User: How does this nanobody sit on its target, a DUF2508 domain-containing protein from Oscillospiraceae?

Target: MENVLKLIVRGNPETVRASQETKAGEQRRKELLDELREVHRRLACNEAWFQLETDEDLVEACVYERQSLLAQGRSLFERAKREHVQCAPFL

Starting binder: QVQLQESGGGLVQAGGSLRLSCTTSGLNVETYTISWFRQAPGEEREFVGAIIALYDATDYADSVKGRFTISRDNAKNTFYLQMNSLKTEDTAVYYCAAAFLGGGSSVEDYPYWGQGTQVTVSS

Backbone model:
Amino acid sequence: MENVLKLIVRGNPETVRASQETKAGEQRRKELLDELREVHRRLACNEAWFQLETDEDLVEACVYERQSLLAQGRSLFERAKREHVQCAPFL
Amino acid sequence: QVQLQESGGGLVQAGGSLRLSCTTSGLNVETYTISWFRQAPGEEREFVGAIIALYDATDYADSVKGRFTISRDNAKNTFYLQMNSLKTEDTAVYYCAAAFLGGGSSVEDYPYWGQGTQVTVSS
């Protein structure tokens, strides 16, 4: 999860300096990152479900949930890029 | 159960082009990051580039930017490394690697690896 966020900020020095912005900006950035982490957590749970499920109708439900989560993740990712959201600096 | 297999390596002259393939099985191509690494004799594995399927985003090592392109064909569960303007220093064994959701540029980020395909660039 953190590795994906590193790719978002890699090669963008201005994103690293965004920590000097207002408290409102910091809070919005934190909320976006928390939403991304939640989508990633739900994708991980969905993957575990997919690996265990044997009922064909529930496998189909699992795939639809995955597609919904992927769309939510893409939306949040694009918002994070526009807001110059900064990832943790360590590797 | 996750399996990766590289193909498409070979001998090519400097300035030439080559396309490598990484065929995957046992993984969902939409939720895994696929990366390419390379290893020259006597050296450690070096990051080449990655595609983050979740965000349809790519990143490349500086040494290959503008020359190499990663793409995918989800219907075939296959990822490609298009290598253009090849140089002799590109000679290496090329590996594809996979990690769930995300992986960075470090070898330790990837639990799954292919067996590698040799690329040799002659002068």

Expert: All structures and binding effects here are computed, with none tested experimentally. Numbering is sequential along each chain.

In CDR1, N28 and T31 lie against target R66, while E30 meets target Q67 and L70. In CDR2, L54 and Y55 cover a helical surface around target H40, and D59 forms a salt bridge with target R10. In CDR3, F100 rests on target A44 and E47, and L101 on target H40 and L43.

User: Say we make the binder replacements N28→T and S105→T. Gain, loss, or no real change?

Expert: No real change is predicted, so the starting design remains the current lead. T28 still leans on target R66, and residue 105 still only grazes target R10.

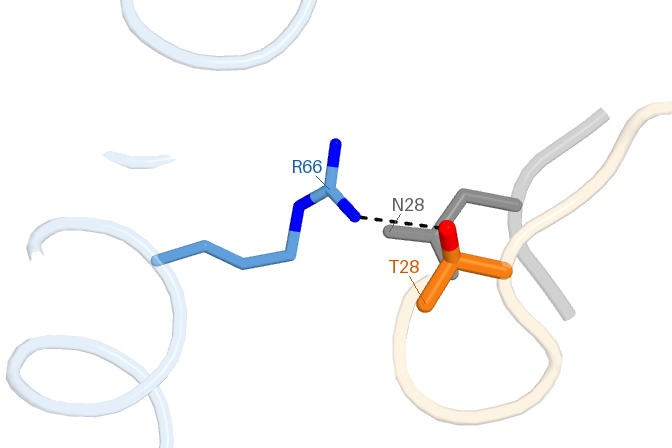
N28→T beside target R66, with old side chains gray, new ones orange and target residues blue. Each close-up shows one of several predicted models, with close polar atoms joined by dashes; the text goes by what most predictions agree on, which may be fewer bonds.

User: Classify the effect of D59→H, G103→S, S105→T and P111→L on binding.

Expert: Greatly increased, by prediction, making this the current lead. The pose shifts: residue 59 gives up its salt bridge, and H59 settles against target loop residues P89 and F90. T105 also meets target F90, S103 skims it, and L111 has no lasting contact. A ring may suit this nonpolar loop better than a carboxylate, though no replacement can be credited alone.

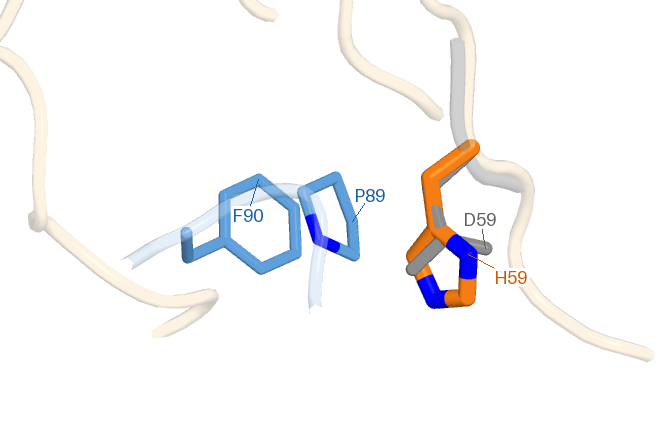
D59→H near target P89 and F90, with the old binder overlaid on the new pose.

User: How do N28→S, L54→G, F100→V and S103→R affect the favorability of binding?

Expert: Its predicted value falls sharply, with no reliable placement. In the current lead, N28 hydrogen-bonds to target E47, L54 covers target L70 and R74, and F100 covers target A44 and E47. Shrinking both hydrophobic side chains plausibly removes too much buried surface.

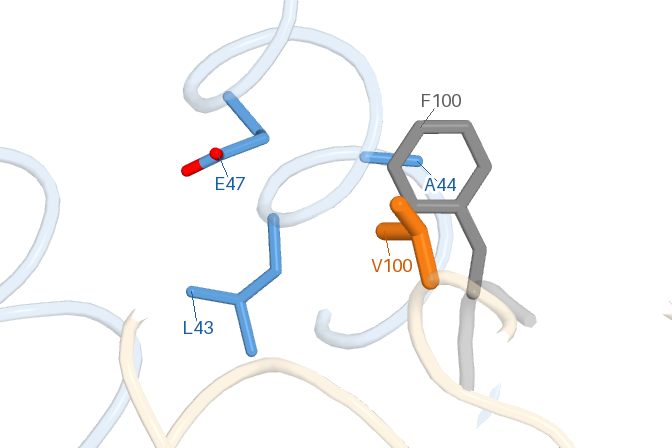
F100→V near target L43, A44 and E47, overlaid on the earlier pose.

User: Hypothetically, would G26→S and T33→P make binding worse or better?

Expert: Much worse in the model, which finds no convincing pose. G26 only brushes target Q51, and T33 target F90, so contacts explain little. Losing glycine's flexibility or adding proline's rigidity may distort CDR1.

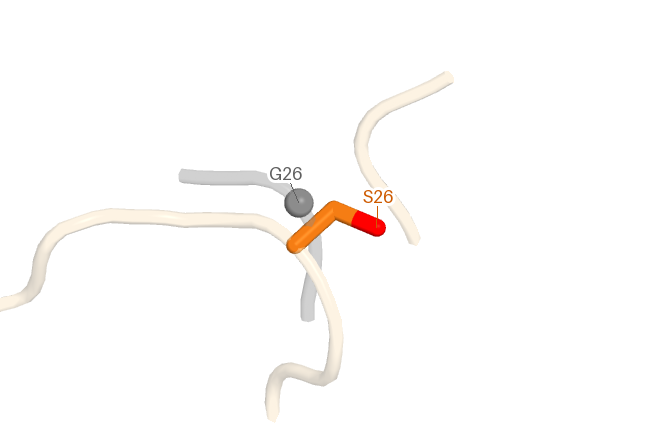
G26→S overlaid on the earlier pose, with no target residue close enough to draw.

User: Briefly: T31→I, Y32→I, I52→R and L54→I?

Expert: They are expected to impair binding severely, and the pose becomes uncertain. Isoleucine cannot supply Y32's hydrogen bond to target E47, and arginine brings charge where I52 meets the nonpolar target P89. The branching changes beside target R66 and L70 could also matter.

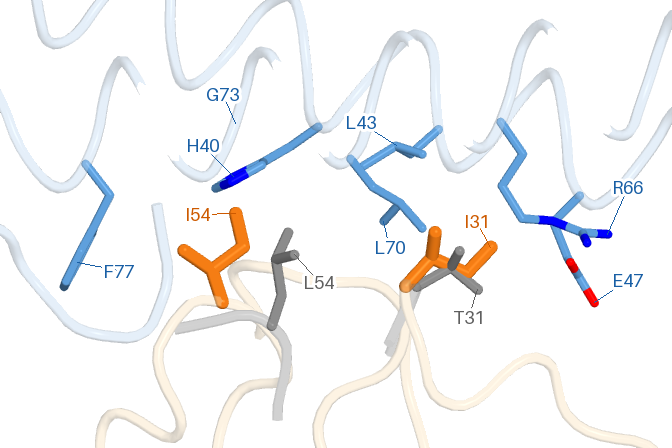
L54→I and T31→I near target L43, R66 and L70, overlaid on the earlier pose.

User: Say we introduce F100→Y and S103→A. Gain, loss, or neither?

Expert: Neither, as predicted, so the current lead stays. Tyrosine covers target A44 and E47 as phenylalanine does, suggesting that either ring serves. Residue 103 remains peripheral, glancing off target L5 instead of F90.

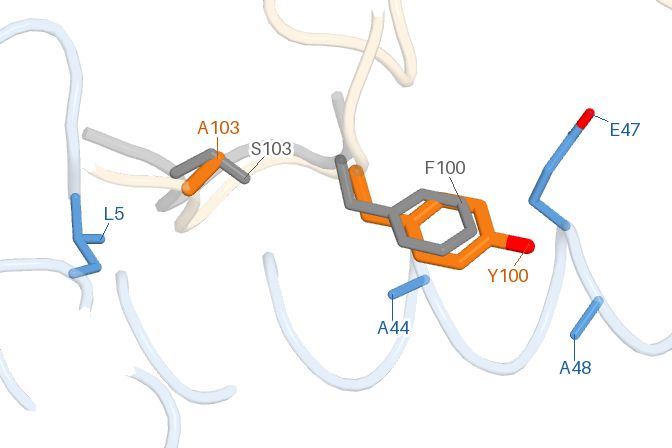
F100→Y and S103→A with target L5, A44, E47 and A48.

User: How would you classify T31→V with L54→V?

Expert: Predicted binding is increased, and this becomes the current lead. Valine exchanges threonine's hydroxyl for a methyl, and V31 touches target E47 as well as R66, perhaps favoring their aliphatic stems. V54 keeps target L70 and R74, and binder Y55 gains R74, although N28 loses its hydrogen bond to target E47. Either valine could be responsible.

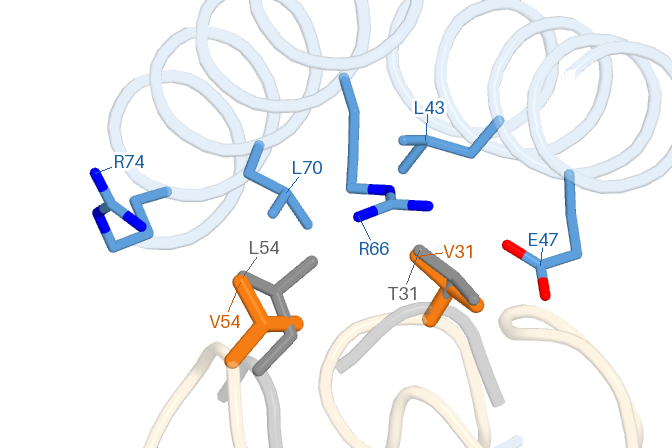
T31→V and L54→V with target E47, R66, L70 and R74.

User: What do V54→L and F100→T do to the favorability of binding?

Expert: It goes down in the prediction. Leucine meets the same target residues as valine, L70 and R74, while T100 keeps target A44 but loses E47. The missing ring is a plausible cause, though undoing V54 may contribute.

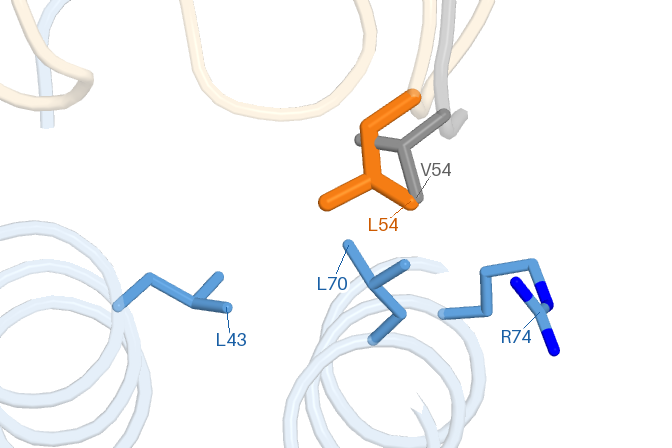
V54→L with target L43, L70 and R74.

User: Would V31→L, A50→P, V54→A and L101→F be worse or better?

Expert: Far worse, by prediction, with no dependable pose. Larger side chains could crowd target R66 at binder position 31 and target H40 at 101, while alanine offers target L70 less surface. A50 has no persistent target contact, but proline might disturb its strand.

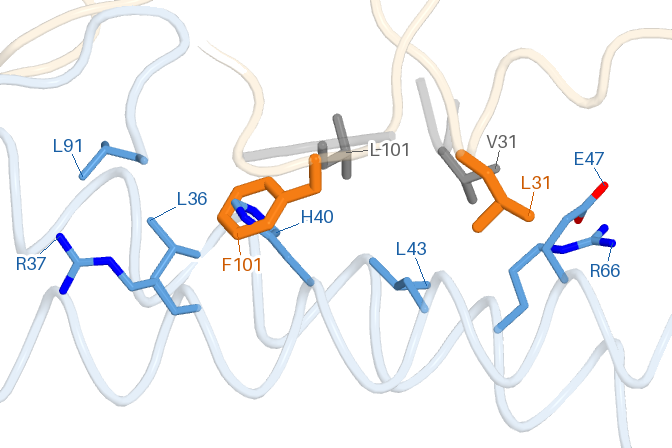
L101→F and V31→L near target H40, E47 and R66, overlaid on the earlier pose.

User: In brief: I52→P, Y55→L, L101→K and G102→N?

Expert: Modeled binding is badly impaired, and the binder docks differently. Y55's hydrogen bond to target H40 and its coverage of G73, R74 and F77 give way to a passing touch on target Q67. G102's backbone hydrogen bond to target L91 disappears, and P52 has no stable partner. K101 and N102 meet target F50, with the lysine hydrogen-bonding to nearby backbone, which apparently does not compensate.

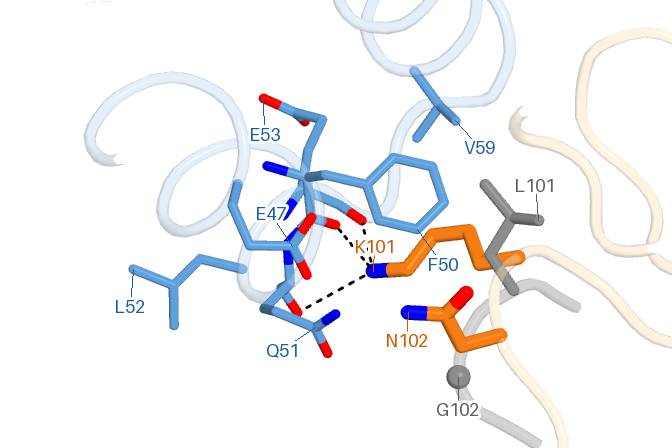
L101→K and G102→N near target F50, Q51 and E53, with the old binder overlaid on the new pose.

User: Suppose we make V31→Y and T105→R. Gain, loss, or no change?

Expert: A large predicted loss, with no trustworthy placement. Tyrosine may be too bulky where V31 meets target E47 and R66, and a long, charged arginine may not reproduce T105's fit against target F90.

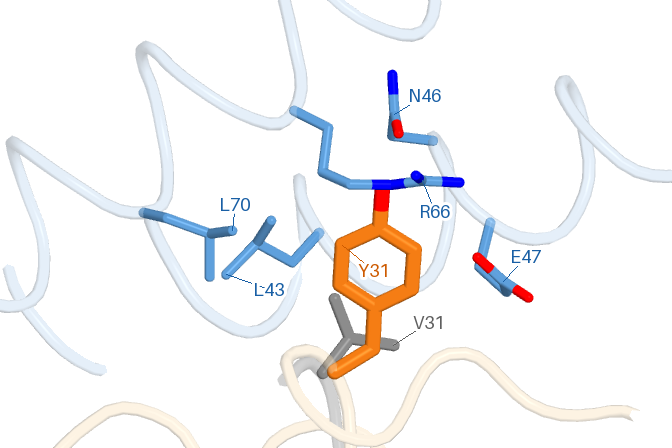
V31→Y near target L43, E47 and R66, overlaid on the earlier pose.

User: Classify F100→V with G104→V.

Expert: Computed binding is greatly decreased. Like threonine, valine at 100 keeps target A44 but no longer reaches E47. Residue 104 goes from skimming target F90 to skimming P89, and binder T105 loses F90, so replacing the glycine may reshape CDR3.

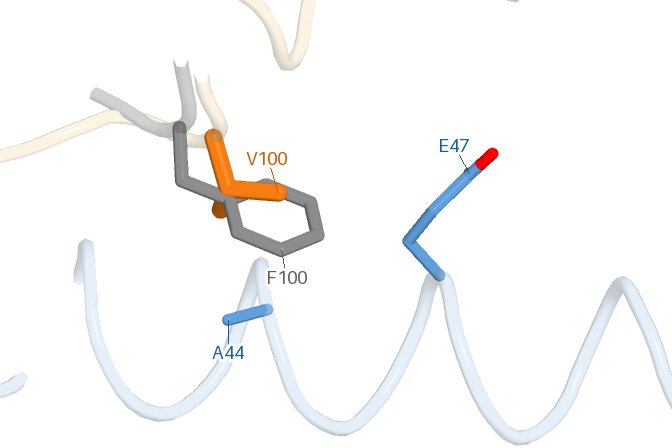
F100→V with target A44 and E47.

User: How does favorability respond to V54→M and Y55→T?

Expert: It is predicted to drop steeply, leaving the pose unresolved. Threonine is probably too short to span target H40 and F77 as Y55 does, and the longer methionine may fit poorly against target L70 and R74.

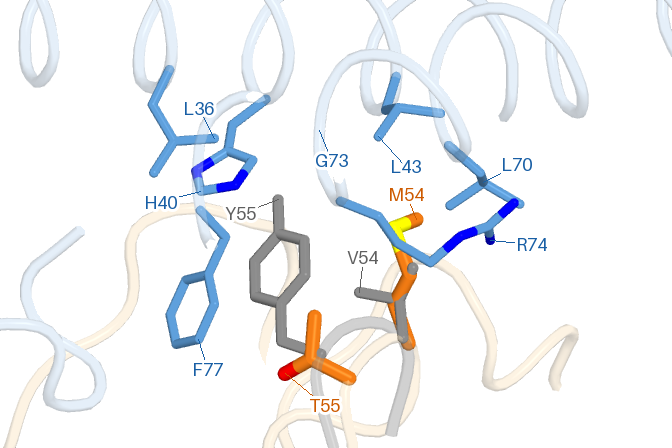
Y55→T and V54→M near target H40, L70, R74 and F77, overlaid on the earlier pose.

User: Hypothetically, are Y55→G and G102→F worse or better?

Expert: Much worse in the model, with no credible pose. Glycine removes the ring and hydroxyl that engage target H40, while phenylalanine could obstruct the close backbone approach of binder residue 102 to target L91.

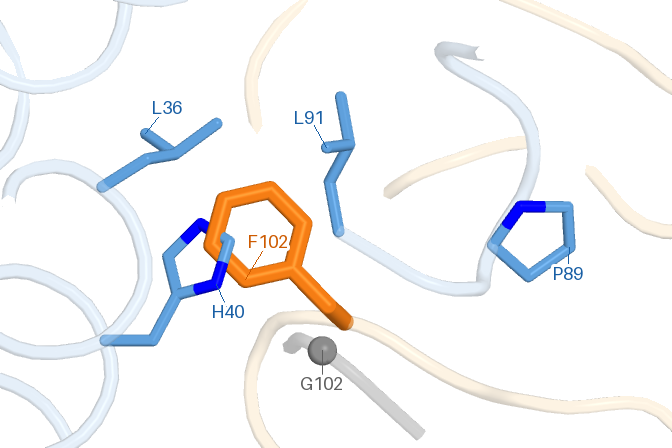
G102→F near target L36, H40, P89 and L91, overlaid on the earlier pose.

User: Briefly: Y32→R, A50→G, I52→V and S103→T?

Expert: They impair predicted binding. R32 turns a marginal touch on target E47 into a salt bridge, and binder F100 gains target L43. G50 has no steady partner, while V52 and T103 only graze the target loop. These contacts do not explain the decline.

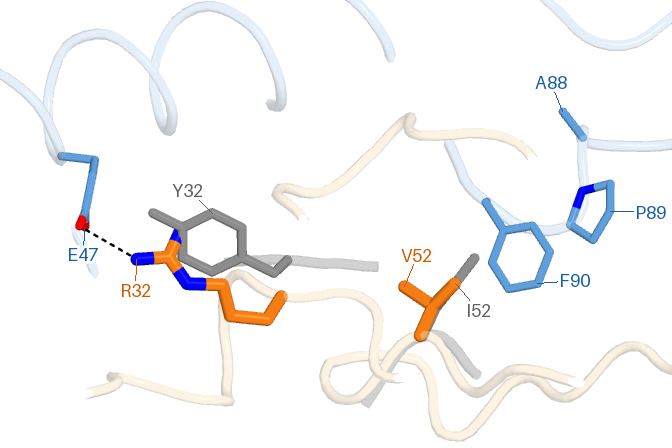
I52→V and Y32→R with target E47, A88, P89 and F90.

User: Say we make E30→R, Y32→D, Y55→V and L101→F. Gain, loss, or neither?

Expert: A large loss is predicted, with no well-defined pose. R30 reverses the charge beside target L70, near R66, and D32 could repel target E47. Both contacts with target H40 also change, as 55 loses its ring and 101 grows bulkier.

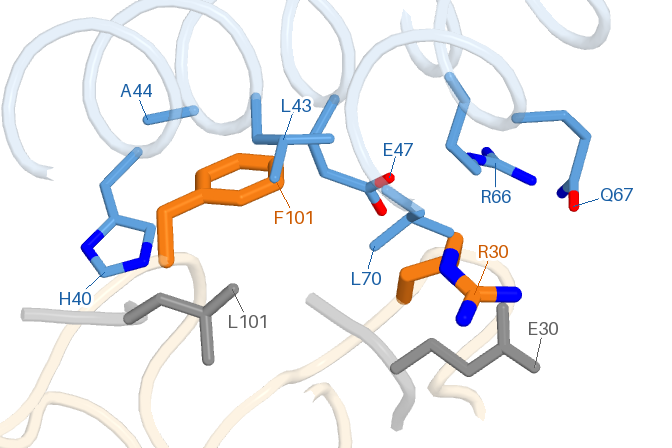
L101→F and E30→R near target H40, R66 and L70, overlaid on the earlier pose.

User: Which design is best overall?

Expert: The one carrying T31→V, L54→V, D59→H, G103→S, S105→T and P111→L. Its predicted binding is far better than the start's, with moderate confidence in the interface.

Final binder: QVQLQESGGGLVQAGGSLRLSCTTSGLNVEVYTISWFRQAPGEEREFVGAIIAVYDATHYADSVKGRFTISRDNAKNTFYLQMNSLKTEDTAVYYCAAAFLGSGTSVEDYLYWGQGTQVTVSS

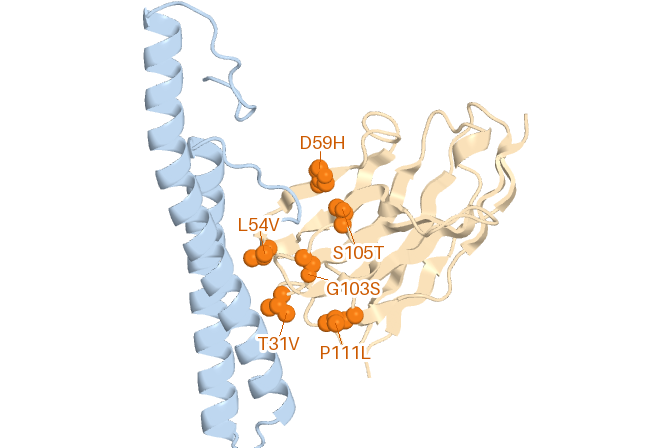
The final complex, with the target pale blue, the binder pale orange and changed side chains as orange spheres.

User: What does this target want from a binder?

Expert: The predictions favor covering its helical face and the P89–L91 loop together. On the helices, that means tyrosine at binder position 55 for target H40 through F77, leucine at 101 for H40, an aromatic ring at 100 for A44 and E47, and compact valines at 31 and 54 for R66 and L70. At the loop, they favor binder H59 against target P89, T105 against F90, and G102 pairing with the backbone of L91.

They disfavor shrinking binder residues 55 or 100, adding much bulk at 31 or 101, replacing the glycines at 102 and 104, and putting proline at 33, 50 or 52. Every variant combines replacements, so these preferences remain inferences.